The binder covered a mixed surface on an RNA-binding protein from Clostridium, where a helix and neighbouring loops present leucine, isoleucine, proline and tyrosine side chains alongside several aspartates and a lysine.

Target sequence: MEKKTFLDIFKDHDKNYISSIYEDIELCKNIEIPIYTKEFVTPDIYMNIKNSQSKLGVFVHGTGVFADCERKMLCFSTNTYETLDYDIHVVKIKNKSKFKDLKHKDYLGSIMALGVKRSLFGDLVVKGDACFVPMTRSVSQYVQDNLTTIGNCPCTIDRIDTSSEDIPKIEFEEKIIMVTSLRLDNVVPSICNMSRAKGTDLISNSSVLLNYLKCNRKDKLIEMKDTITIRGFGKYKINSIEGETSKGRIKLLIGKYI

The starting design was a helical minibinder of 82 residues: MKELIKEMKKLRKELGKFQEELFSGKYKIKTSKNKSDLKFVSKAKYQIVDFFRLLKKLDPDDIRKALKEIKKKLKEIKKEVK

All structures and binding outcomes came from computed models of the complex, and none was measured. Each mutant was built on and compared with the baseline, the best design up to that point.

## Mutant 1: Arg12Ile

Arg12Ile, in the binder's first helix, was flagged for a large predicted gain in affinity. The starting design could not be placed reliably on the target, whereas the mutant docked with Ile12 against target Ile33. A branched hydrocarbon probably suited this nonpolar loop residue better than a long, charged arginine did. The mutant became the baseline.

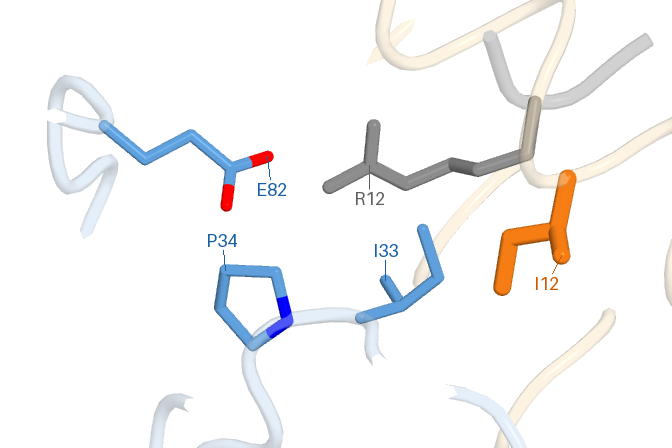
Arg12Ile near target Ile33, Pro34 and Glu82, with the old side chain in gray, the new one in orange and target residues in blue. Throughout, dashed lines are the polar contacts of just the one model drawn; the text goes by what most predictions agree on, which may be fewer bonds.

## Mutant 2: Gly16Phe

With Gly16Phe, one turn further along helix 1, predicted binding improved. Glycine had made no lasting contact, while phenylalanine reached target Ile33, Pro34 and Tyr81, plausibly burying more nonpolar surface. Binder Ile12 and Lys13 also met target Ile31, and binder Lys9 gained a hydrogen bond to target Asn30, although binder Glu20 lost one to the backbone of target Thr83. The replacement was kept.

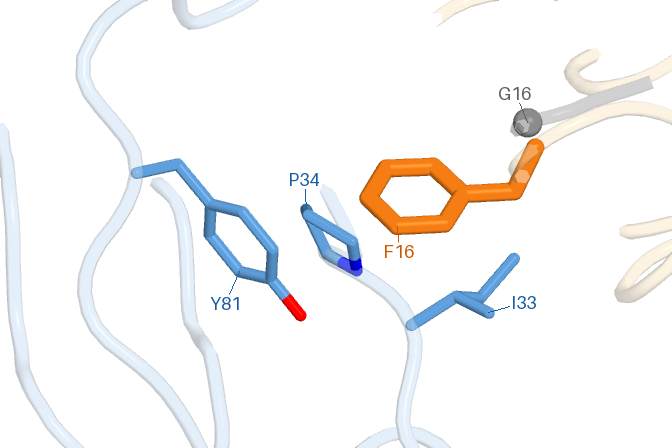
Gly16Phe with target Ile33, Pro34 and Tyr81.

## Mutant 3: Tyr46Phe

Under Tyr46Phe, in helix 2, the computed affinity moved downward. The ring still lay against target Tyr36 and Asp87, but removing the hydroxyl eliminated hydrogen bonds to the backbone of target Asp85 and Asp87. These polar links apparently supplied something that ring contact alone could not. The baseline kept Tyr46.

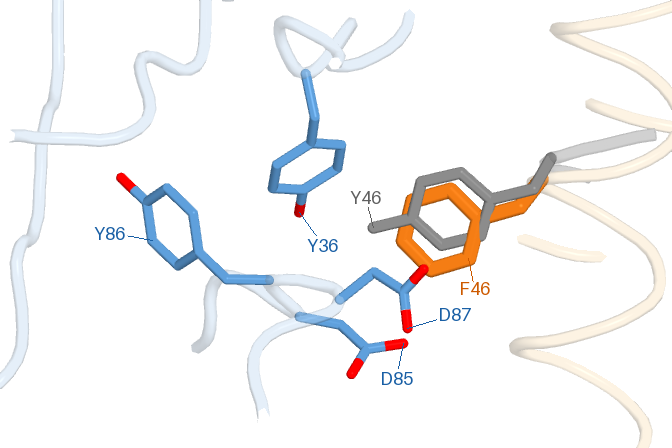
Tyr46Phe with target Tyr36, Asp85, Tyr86 and Asp87.

## Mutant 4: Asp50Phe

Asp50Phe, in helix 2, strongly destabilized the modelled complex. Aspartate had formed a salt bridge with target Lys38, and phenylalanine found no consistent partner. In helix 1, Ile12 and Lys13 lost contact with target Ile31, and Gln19 no longer rested against target Asp85. The charge pair may therefore have helped seat the whole binder. The mutant was discarded.

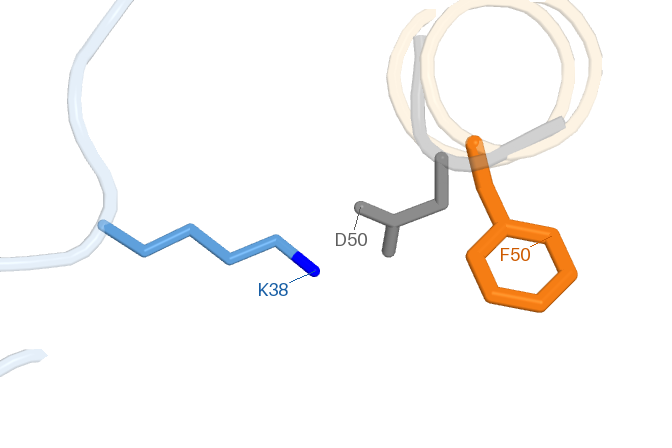
Asp50Phe with target Lys38.

## Mutant 5: Phe52Leu

Where Phe52Leu was made in helix 2, predicted affinity fell. Leucine touched the same target residues as phenylalanine, Leu27 and Ile31, but binder Ile12 and Lys13 both came away from Ile31. The smaller side chain presumably filled this hydrophobic patch less completely and gave less support to neighbouring contacts. Phe52 was retained.

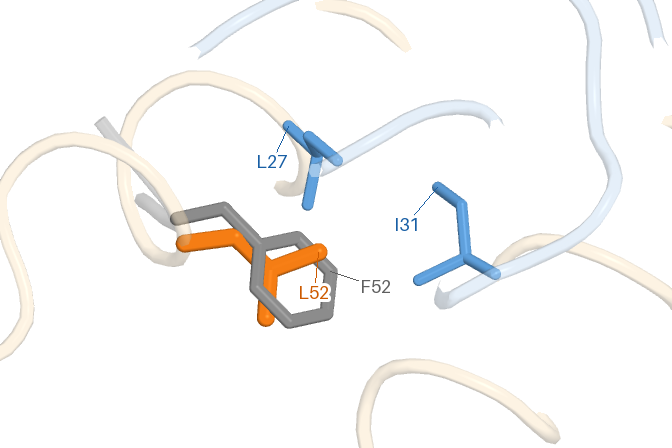
Phe52Leu with target Leu27 and Ile31.

## Mutant 6: Gln19Asn

Upon Gln19Asn, in helix 1, the complex was predicted to form much less readily. Glutamine had lain against target Asp85 and hydrogen-bonded to it. Asparagine held no stable contact, and binder Lys13 also lost target Ile31. Both side chains end in an amide, so the likely cause was reach, asparagine being shorter by one methylene. The baseline was unchanged.

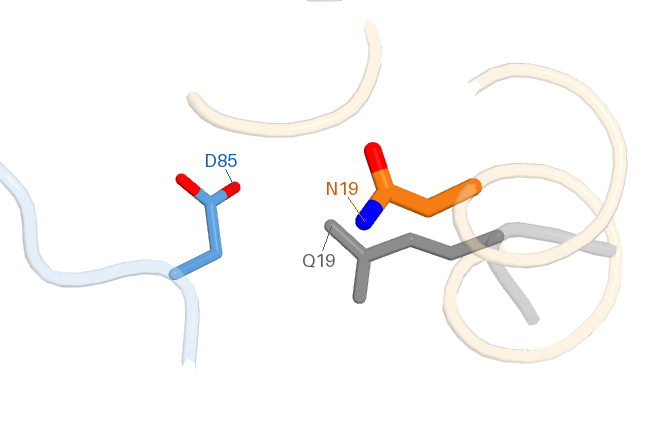
Gln19Asn with target Asp85.

## Mutant 7: Lys9Tyr/Ile12Tyr

Lys9Tyr/Ile12Tyr, both in helix 1, was flagged for a large predicted loss of affinity. Position 9 exchanged a hydrogen bond to target Asn30 for one to the backbone of target Ile31, and both tyrosines contacted target Ile33. Binder Phe16, however, left target Ile33 and Pro34 and met Glu82. The two added rings may have crowded it off the loop, although their effects could not be separated. Neither was kept.

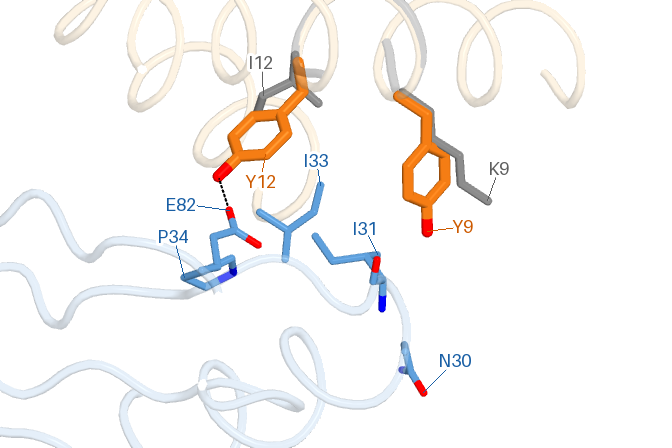
Lys9Tyr/Ile12Tyr, with the old binder laid onto the new pose, near target Asn30, Ile31, Ile33, Pro34 and Glu82.

## Mutant 8: Phe23His/Arg53Trp

With Phe23His/Arg53Trp, one replacement in each of helices 1 and 2, predicted binding worsened sharply. The binder no longer adopted a dependable position on the target. Phe23 had contacted target Thr83, while Arg53 had formed a salt bridge with target Asp24, bonded to the backbone of Tyr36 and lain alongside Lys38 despite their like charges. Losing this arginine network was a plausible cause, but His23 may have contributed. Both replacements were dropped.

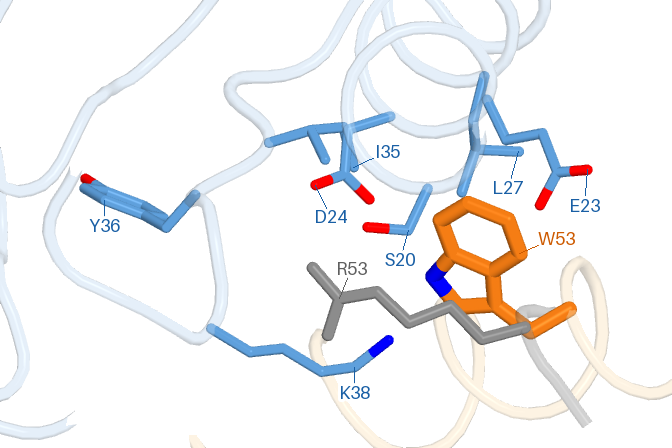
Arg53Trp with surrounding target residues, including Asp24, Tyr36 and Lys38.

## Mutant 9: Lys13His/Lys39Glu

Under Lys13His/Lys39Glu, the computed affinity moved upward. In helix 1, Lys13 had simply leaned on target Ile31, whereas histidine hydrogen-bonded to that residue's backbone and contacted target Ile33. Binder Ile12 gave up its contact with Ile31. Position 39, in helix 2, had no regular partner in either form. The contacts pointed to His13, although a longer-range effect of the charge reversal could not be excluded. Both replacements entered the baseline.

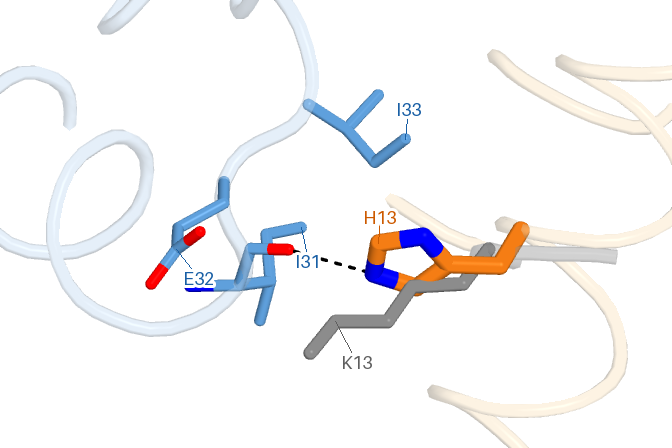
Lys13His with target Ile31, Glu32 and Ile33.

## Mutant 10: Phe23Met/Ile48Val

Phe23Met/Ile48Val left the modelled complex about as stable as before. Phe23 had rested on target Thr83 and Asp85, while methionine only grazed Thr83. Position 48, in helix 2, did not engage the target with either side chain. The ring at position 23 thus seemed dispensable in this setting, but the pair offered no advantage and was not adopted.

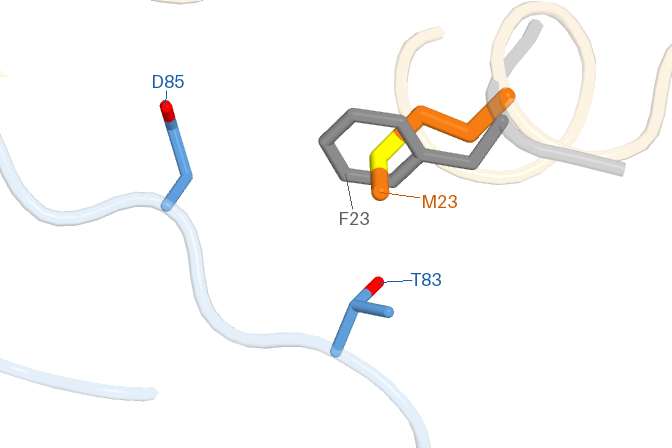
Phe23Met with target Thr83 and Asp85.

## Mutant 11: Phe16Leu/Tyr46Arg

Where Phe16Leu/Tyr46Arg was made, predicted affinity climbed. Leu16 contacted target Ile33 as well as Pro34 and Tyr81, the residues that Phe16 reached in the current baseline. Arg46 traded the tyrosine's backbone hydrogen bonds and its contact with target Tyr36 for a salt bridge to target Asp87, despite the nearby positive charge of target Arg137.

Elsewhere, binder His13 met target Glu32 and binder Glu20 met target Tyr81, while binder Phe23 lost target Asp85. A better nonpolar fit, the new charge pair or both could explain the gain. The two replacements were carried forward.

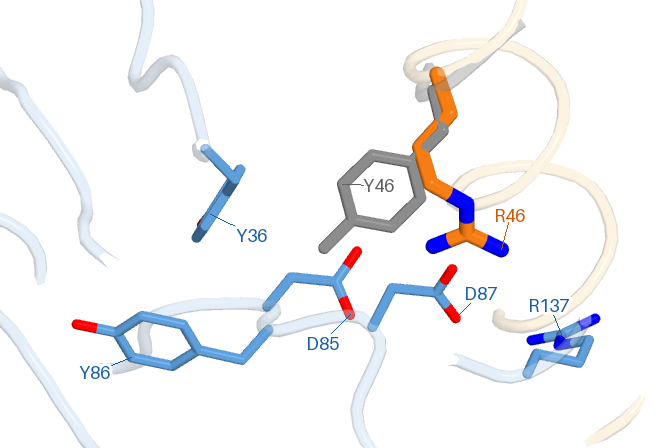
Tyr46Arg with target Tyr36, Asp85, Asp87 and Arg137.

## Mutant 12: Glu20Gln/Arg46Tyr

Upon Glu20Gln/Arg46Tyr, the complex was expected to form about as readily. In helix 1, Gln20 only brushed target Tyr81, Glu82 and Thr83. Tyr46 recovered target Tyr36 and the backbone bonds to Asp85 and Asp87 in place of the arginine's salt bridge, and binder Lys45 paired with Asp85. Tyrosine and arginine appeared to be comparable ways of engaging this acidic loop, although the second replacement blurred the comparison. The baseline kept Glu20 and Arg46.

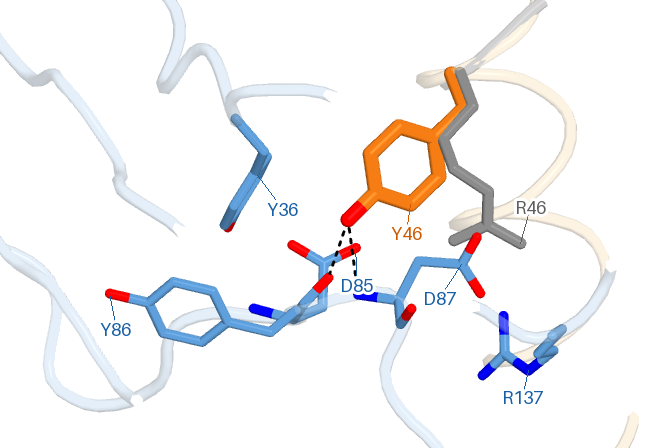
Arg46Tyr with target Tyr36, Asp85, Asp87 and Arg137.

## Mutant 13: Phe52Arg

Phe52Arg was flagged for a large drop in predicted affinity. Arginine kept contact with target Leu27 and added a hydrogen bond to Asn30, but it lost Ile31. Binder His13 and Glu20 also parted from target Glu32 and Tyr81, respectively. The new bond seemingly could not compensate for replacing a ring with a charge on a hydrophobic patch. The mutant was set aside.

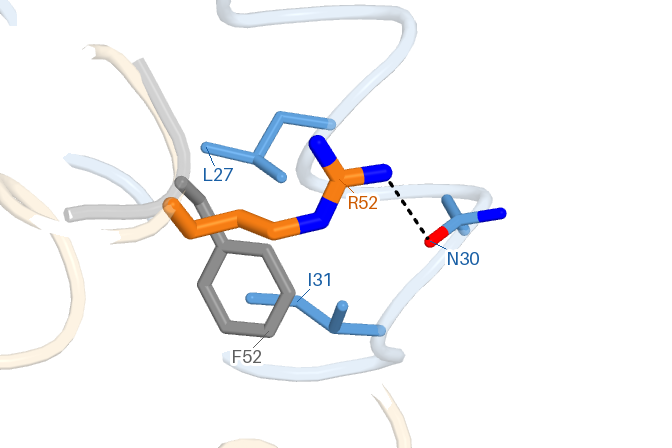
Phe52Arg with target Leu27, Asn30 and Ile31.

## Mutant 14: Phe52Ile

With Phe52Ile, computed binding worsened greatly. Isoleucine made only marginal contact with target Leu27 and Ile31. A new salt bridge from binder Arg46 to target Asp85 and a contact from binder Lys56 to Leu27 did not offset the loss. Together with the leucine and arginine results, this suggested that the site needed the size and flat shape of the ring as well as its hydrophobicity. Phe52 stayed.

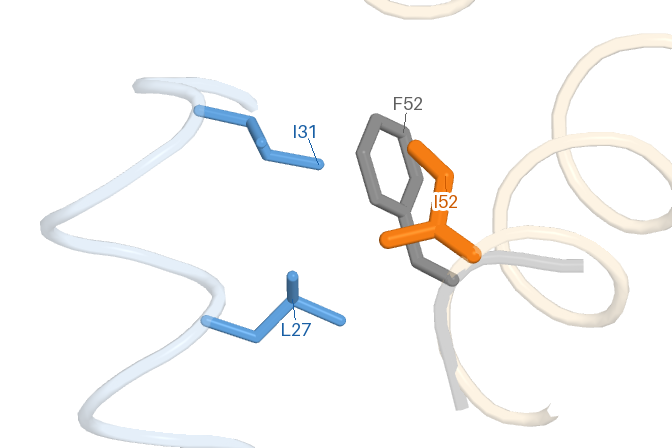
Phe52Ile with target Leu27 and Ile31.

## Mutant 15: Lys9Met

Under Lys9Met, predicted affinity hardly moved. Methionine preserved the contact with target Ile31 but lacked the lysine's hydrogen bond to the backbone of target Asn30. Binder Lys45 meanwhile gained a salt bridge with target Asp85. The lost bond was perhaps of little value, or was balanced by that gain. The baseline kept Lys9.

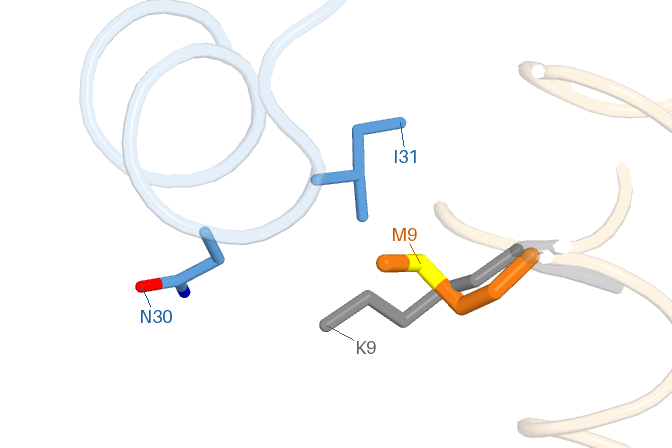
Lys9Met with target Asn30 and Ile31.

## Mutant 16: Glu20Leu/Lys43Tyr

Glu20Leu/Lys43Tyr left the stability of the modelled complex essentially unchanged. Leu20 lay against target Tyr81 as glutamate had, while binder Leu16 lost target Pro34. Position 43, in helix 2, made no persistent contact before or after. The added hydrophobic surface found no new partner, which may explain the neutral result. Neither replacement was retained.

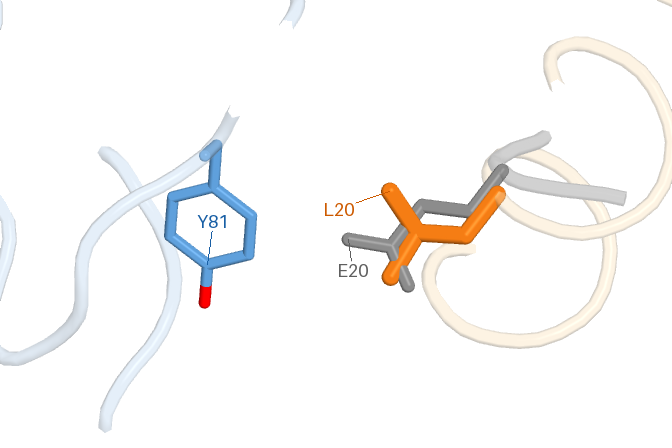
Glu20Leu with target Tyr81.

## Mutant 17: Ile12His/Arg46Gln

Where Ile12His/Arg46Gln was made, predicted affinity declined. His12 still contacted target Ile33, but neighbouring His13 lost its hold on target Ile31, Glu32 and Ile33. Gln46 lost the salt bridge to target Asp87 and formed nothing in its place. New contacts from binder Leu16 to target Glu82 and from binder Lys45 to target Asp85 did not make up the difference. Either replacement could have been responsible, and both were rejected.

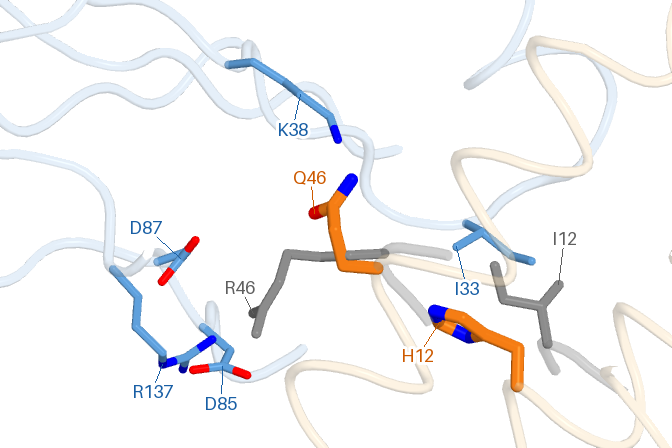
Ile12His/Arg46Gln with target Ile33, Asp85, Asp87 and Arg137.

## The best design and the target's preferences

Mutant 11 was the best design overall, with a confidently modelled interface and far better predicted binding than the start. It carried Arg12Ile/Lys13His/Gly16Leu/Lys39Glu/Tyr46Arg.

Final sequence: MKELIKEMKKLIHELLKFQEELFSGKYKIKTSKNKSDLEFVSKAKRQIVDFFRLLKKLDPDDIRKALKEIKKKLKEIKKEVK

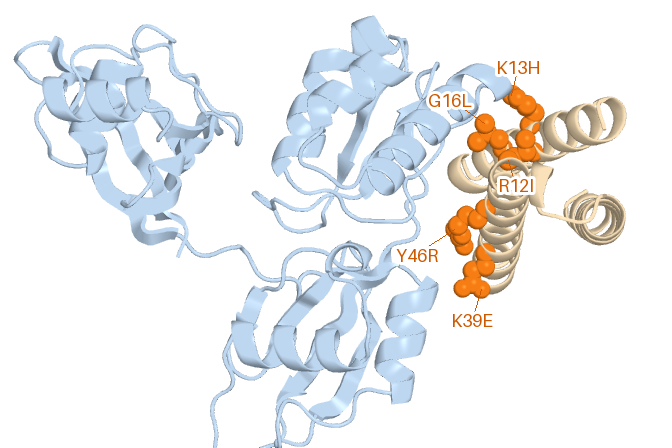
The final complex, with the target in pale blue, the binder in pale orange and side chains that differ from the start as orange spheres.

On binder helix 1, the predictions favored nonpolar coverage of target Ile33, Pro34 and Tyr81, supplied by isoleucine at position 12 and leucine or phenylalanine at 16. Beside these, the preferred design had histidine at 13, bonded to the target's loop backbone, and glutamine at 19, long enough to reach target Asp85.

On helix 2, they favored phenylalanine at 52 over target Leu27 and Ile31, aspartate at 50 opposite target Lys38, and arginine or tyrosine at 46 for a polar link to target Asp87. Arg53, paired with target Asp24, also seemed worth preserving, although it was never replaced alone. Binder Ser42 and Val49 contacted target Asp85 and Ile35, respectively, but went untested.

Binder positions 9, 20, 23, 43 and 48 tolerated some replacements without gain. The predictions argued against introducing bulky rings at 9 and 12 together, shortening Gln19, exchanging Phe52 for a smaller or charged residue, and removing the polar links made by positions 46 and 50.